Engineer: The target is a DUF192 domain-containing protein from unclassified Flavobacteriaceae, or possibly one domain of it: MKPHFLIFFYILLGMFFTRCGENKSSNVTQQEITFQKEGELSIINSTGEIVADFEIEIADTPYERQTGLMYRKVLQQNHAMLFVFEDSQLLNFYMKNTQIPLDLIFINDQMEIVSIYSDAQPFDQKGISSKFNSKYVLEINARESDRLAIASGMKIKFNRL

The starting design is a 78-residue minibinder: QVRPELPKGPVDIKKLAKALGIPEKDLRLAAKAAGGDDPEDQQDFLKLAQIRAEELAKTGKPDPKFDRQIKALIAQAQ

Predicted structure:
Amino acid sequence: MKPHFLIFFYILLGMFFTRCGENKSSNVTQQEITFQKEGELSIINSTGEIVADFEIEIADTPYERQTGLMYRKVLQQNHAMLFVFEDSQLLNFYMKNTQIPLDLIFINDQMEIVSIYSDAQPFDQKGISSKFNSKYVLEINARESDRLAIASGMKIKFNRL
Amino acid sequence: QVRPELPKGPVDIKKLAKALGIPEKDLRLAAKAAGGDDPEDQQDFLKLAQIRAEELAKTGKPDPKFDRQIKALIAQAQ
Repeated sequence: MKPHFLIFFYILLGMFFTRCGENKSSNVTQQEITFQKEGELSIINSTGEIVADFEIEIADTPYERQTGLMYRKVLQQNHAMLFVFEDSQLLNFYMKNTQIPLDLIFINDQMEIVSIYSDAQPFDQKGISSKFNSKYVLEINARESDRLAIASGMKIKFNRL
Repeated sequence: QVRPELPKGPVDIKKLAKALGIPEKDLRLAAKAAGGDDPEDQQDFLKLAQIRAEELAKTGKPDPKFDRQIKALIAQAQ
């Protein structure tokens, strides 16, 4: 347990802890799949008010859509992944190889939210249906749709950088 | 993530590495990082990489998301 180690170095050499942590943190950052902002997305309620803003990565190839947020360890609260399909269709998602708990927001070709699957559990291989034809899916941290009061019938707007 | 209909059977890792243009050793490292000690999870990663290889063969275009992911996974395994 590191508390005995920290107490000793607090008395003698506090800098040793800081230097060690910074080096290890830097190496870990180089080894992680990092978020790359590719656009911005707003969710808009029926009165035209913005209820949420996200920085997005965009998944718009077969590989990118099938991989999504797999193997990632972190999704910051204001970050999301937007999946873009060529055509409106019924979609089937899952949480295979996905350790970040997520909300899945299904969006039709009119930019309207048509269903939300809340609190998808890490590694759950059960299929998650869009229930309605969808052209977009927005993945955000689990329970954020409830916290932000995001609901079916709201609209999205997004841009690519 | 989109639930695909993945090909059945094991991936030919030598053929896949050649198609992706990366050393076989590096592809094995990436699969190990992605799947840990579970051979089935390692194969799941290789099947996703196979989809990327098919896209590369069809389009000839780079995919920066794949490139960053593979680089990070290789680094995690070392």

What does the site look like?

Analyst: The binder's N-terminal loop runs against target R65, Q66 and N92 to Y94. Its third and fourth helices meet target Y63 and Y71, with charged contacts nearby, and the fourth continues toward target Q31 and I33. Every structure and outcome here is computed, and none has been checked by experiment.

Engineer: The first round is D44E/L48Q/K65A. How does it do?

Analyst: It scores far below the starting design. In the binder's third helix, E44 keeps the salt bridge to target K96, but polar Q48 touches only target Q66, where leucine also reached Y63 and Y71. In the fourth helix, A65 gives up a salt bridge to target E38 and a hydrogen bond to the I58 backbone. Either loss could matter.

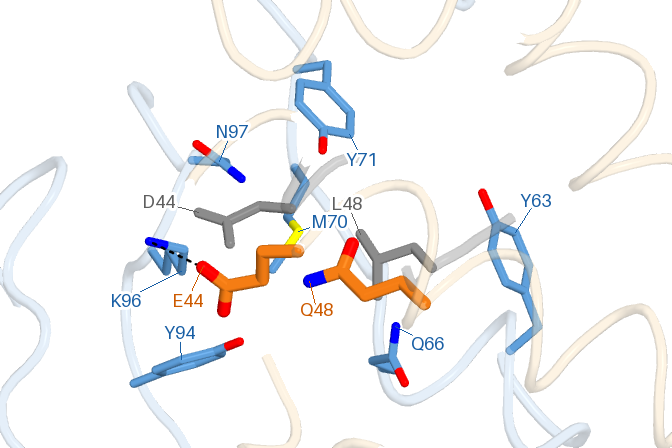
L48Q and D44E near target Y63, Q66, Y71 and K96, with old side chains gray, new ones orange and target residues blue. Dashes in these pictures mark polar contacts in a single prediction; only those that persist from model to model count as bonds in the text.

Engineer: What about D41L/R52I/R68P?

Analyst: That falls far below the start, with no reliable placement on the target. Binder D41 only grazed target N97, R52 lay against Y63, and R68 bonded to Q36 and E57. Proline may disrupt the fourth helix, though the three mutations cannot be separated.

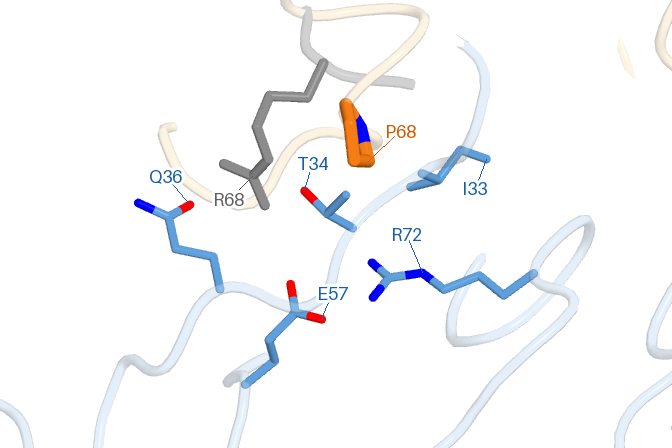
R68P laid onto the earlier design's pose, near target Q36, E57 and R72.

Engineer: And L48K/F66Y?

Analyst: It scores far below the start. Binder K48 trades target Y63, Q66 and Y71 for M70, and binder I51 loses Y63 too. Binder Y66 still meets that tyrosine. A charge plausibly suits this aromatic patch poorly, although F66Y may contribute.

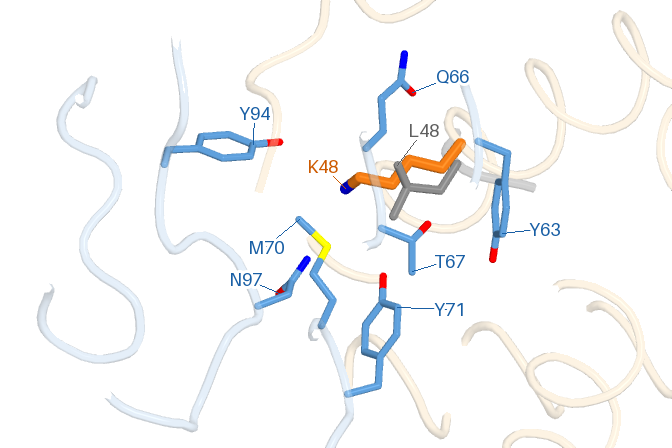
L48K among target Y63, Q66, M70 and Y71.

Engineer: Next is V2Q/R3K/R52V.

Analyst: The variant lands far below the start, and its position on the target is uncertain. Binder V2 sat against target F85 and F93, which may disfavor polar glutamine. Binder R3 lay along target N92 to Y94 and R52 against Y63, so the cause stays open.

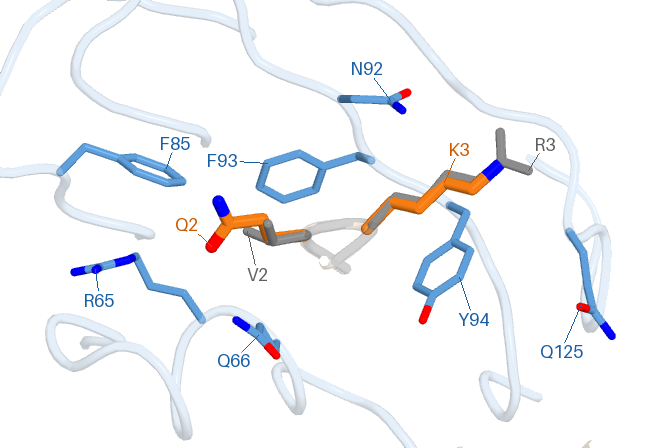
V2Q and R3K beside target R65, F85, N92, F93 and Y94.

Engineer: How does V2L/D63N fare?

Analyst: It scores above the start and becomes the current lead. Binder L2 keeps the backbone hydrogen bond to target R65 and offers more hydrocarbon to F85 and F93. In the loop before the fourth helix, N63 replaces a like-charge pairing with target E64 by a hydrogen bond. Either could help.

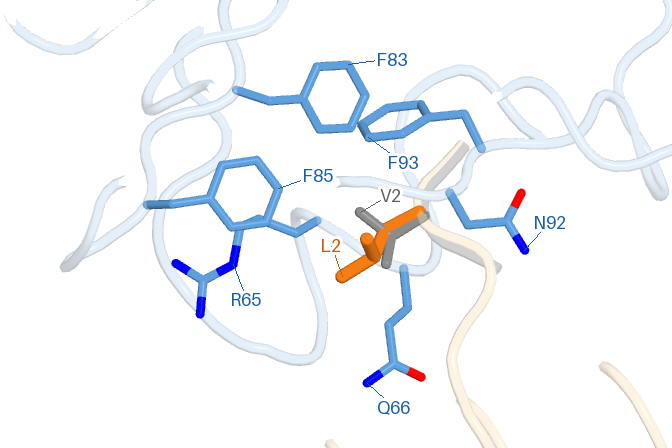
V2L next to target R65, Q66, F85 and F93.

Engineer: What happens with Q69M/I70M/A77G, all in the fourth helix?

Analyst: This scores above the current lead, so all three carry forward. Binder Q69 touched target I33 and hydrogen-bonded to Y63, whereas M69 nestles against I33, Y63 and Y71. Binder L48 also gains target T67, and R68 bonds to the T34 backbone. Positions 70 and 77 make no lasting target contact, so nonpolar packing at 69 is the likeliest explanation, though it is not isolated.

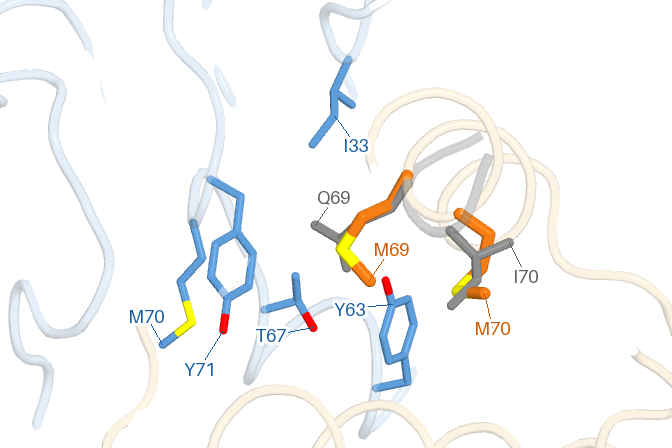
Q69M and I70M, with target I33, Y63 and Y71.

Engineer: And R52Y alone?

Analyst: It is level with the current lead, which stays. Tyrosine rests against target Y63 as arginine did, and binder A72 picks up target Q31. Either long, flat-ended side chain seems able to cover that ring.

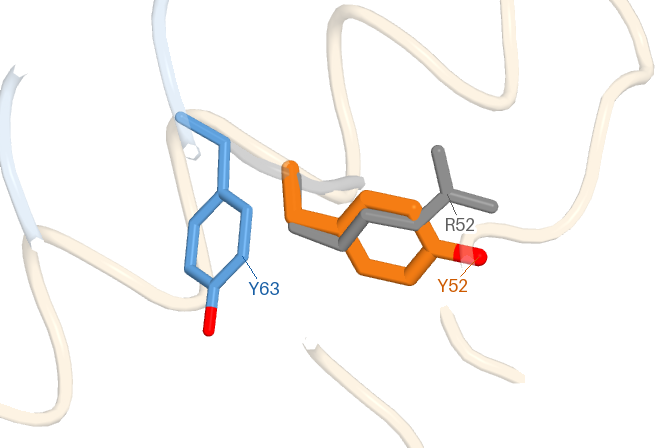
R52Y beside target Y63.

Engineer: What does Q1V/Q76N do?

Analyst: It scores about the same and is not kept. Binder V1 loses the hydrogen bond to the target L69 backbone, but adds packing with Q66, F83 and Y94, while its backbone bonds to Y94 and E139. At the far end, N76 retains target Q31 and adds Q30. Binder L48 loses target T67 and Y71, so gains and losses may cancel.

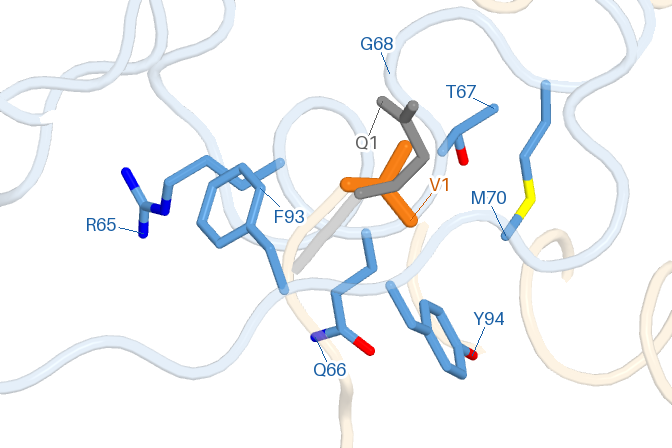
Q1V among target Q66, T67, G68, M70 and Y94.

Engineer: Then R3F/R68S?

Analyst: The result matches the current lead, so nothing carries forward. Binder F3 keeps the backbone bond to target N92 and the same neighbors. Binder S68 hydrogen-bonds to target T34, giving up the E57 salt bridge but also escaping the like charge of R72, perhaps an even trade.

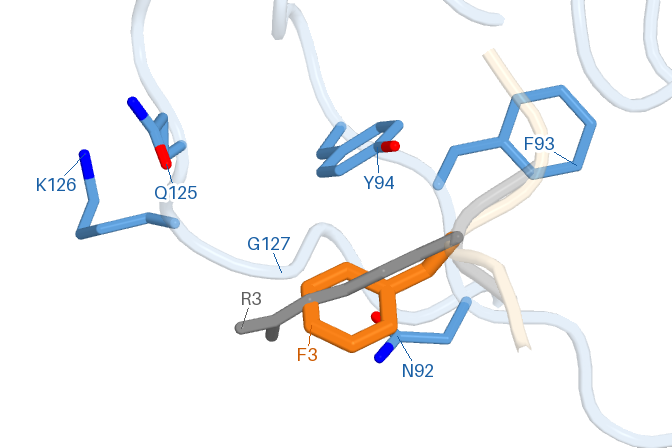
R3F alongside target N92, F93, Y94 and G127.

Engineer: How about P4A?

Analyst: That mutation scores above the current lead and is carried forward. Binder A4 keeps target Q66 but loses proline's contact with Y94. Elsewhere, binder R68 gains a hydrogen bond to target Q36 and L48 loses T67. The contacts do not clearly explain the gain; a less constrained loop might settle more easily.

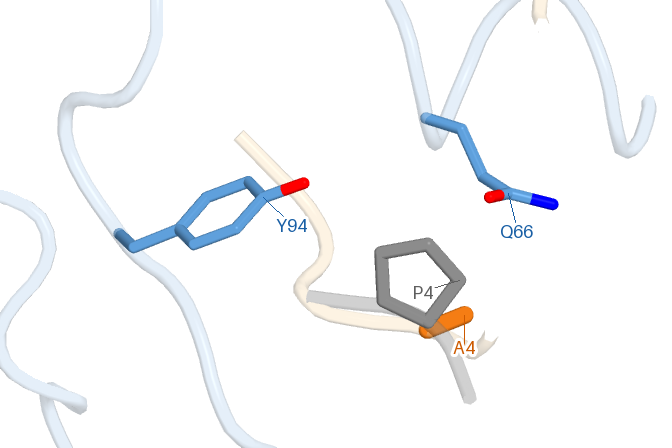
P4A near target Q66 and Y94.

Engineer: What comes of L2I/R3L/E55Y?

Analyst: It scores below the current lead and is dropped. Binder I2 and L3 preserve their contacts, with I2 adding target L91, and binder L48 regains Y63. In the third helix, Y55 leans on target T61 and P62 but loses glutamate's hydrogen bonds to T61 and the Y63 backbone. That loss or the ring's bulk might be responsible, as might the altered loop.

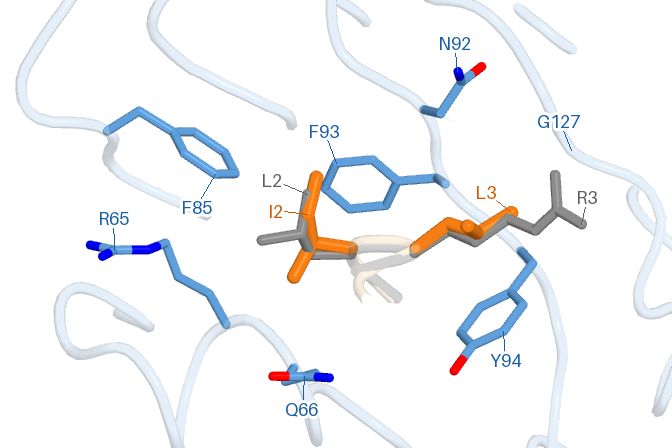
L2I and R3L against target R65, F85, N92, F93 and Y94.

Engineer: And E55D/M69L?

Analyst: The pair ties with the current lead, which stands. The shorter binder D55 only brushes target P62, while L69 meets I33 and Y71 as methionine does in the lead. Position 55 loses its hydrogen bonds here too, so their absence alone seems unlikely to explain the previous round.

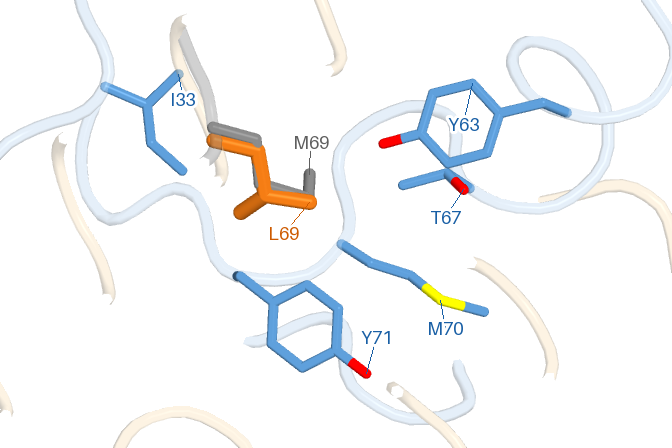
M69L near target I33, Y63 and Y71.

Engineer: What does D44E do by itself?

Analyst: It scores much the same, and aspartate stays. Binder E44 keeps the salt bridge to target K96 and adds some packing there, while L48 loses Y71. This suggests the first round's drop came from L48Q or K65A, though the background has changed.

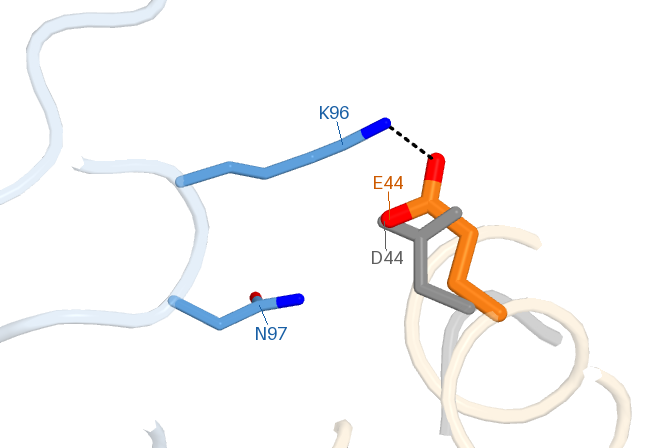
D44E beside target K96 and N97.

Engineer: Next is A4V/N63D/M69L.

Analyst: That comes out even with the current lead and is set aside. Binder V4 still touches target Q66, L69 keeps I33 and Y71, and L48 loses Y71. Binder D63 again puts a negative charge near target E64 with no evident net cost, hinting that V2L mattered more than D63N earlier.

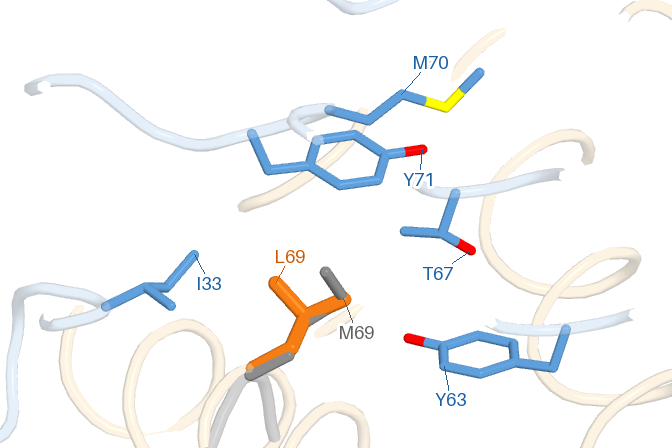
M69L with target I33, Y63, T67 and Y71.

Engineer: How does R3Y compare?

Analyst: It scores neither above nor below the current lead, so arginine remains. Binder Y3 keeps the backbone bond to target N92, lies along F93 and Y94, and adds G127. The backbone seems to matter more here than the charge.

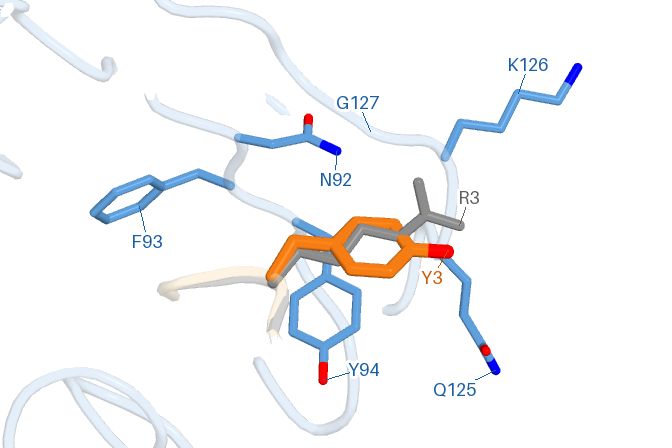
R3Y along target N92, F93, Y94 and G127.

Engineer: And K65R?

Analyst: It is on a par with the current lead and is not adopted. Binder R65 keeps the bonds to target E38 and the I58 backbone and adds a salt bridge to E57. It also approaches positive target R72, and binder R68 loses its bond to the T34 backbone, which may offset the gain.

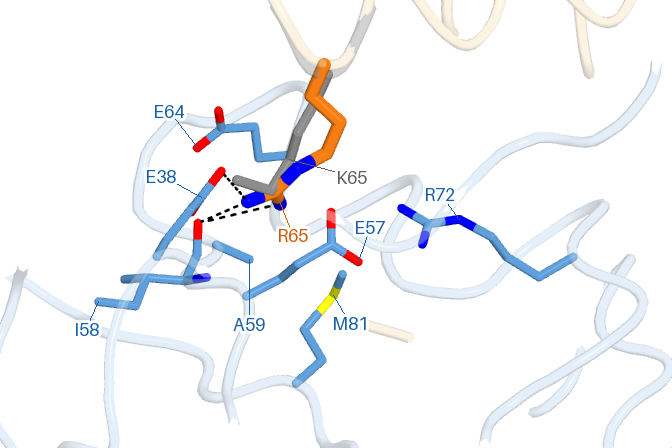
K65R among target E38, E57, I58, E64 and R72.

Engineer: Which design is best overall?

Analyst: The one carrying V2L/P4A/D63N/Q69M/I70M/A77G, which scores far above the start and has a confidently predicted interface: QLRAELPKGPVDIKKLAKALGIPEKDLRLAAKAAGGDDPEDQQDFLKLAQIRAEELAKTGKPNPKFDRMMKALIAQGQ

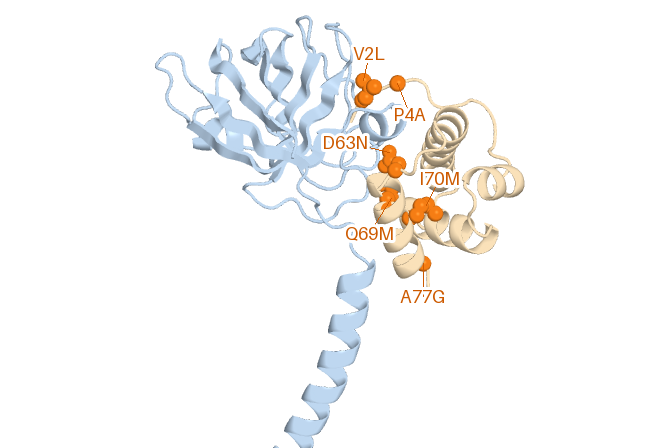
The whole final complex, with the target pale blue, the binder pale orange and side chains that differ from the start as orange spheres.

Engineer: So what does this target want from a binder?

Analyst: The predictions favor an N-terminal loop whose first three residues make backbone bonds to target Y94, R65 and N92. Binder position 2 suits leucine against target F85 and F93, position 3 accepts arginine or an aromatic, and position 4 does better with alanine than proline.

They also favor nonpolar cover for target Y63, Y71 and I33, from binder F45, L48, I51, F66 and methionine or leucine at 69, with arginine or tyrosine at 52. Around that patch, an acid at 44 pairs with target K96 and a base at 65 with E38.

The mutations to be wary of are polar residues at 2 or 48, alanine at 65, proline at 68, tyrosine at 55 and branched aliphatics at 52. Each appears only alongside other mutations, so these cautions are inferences.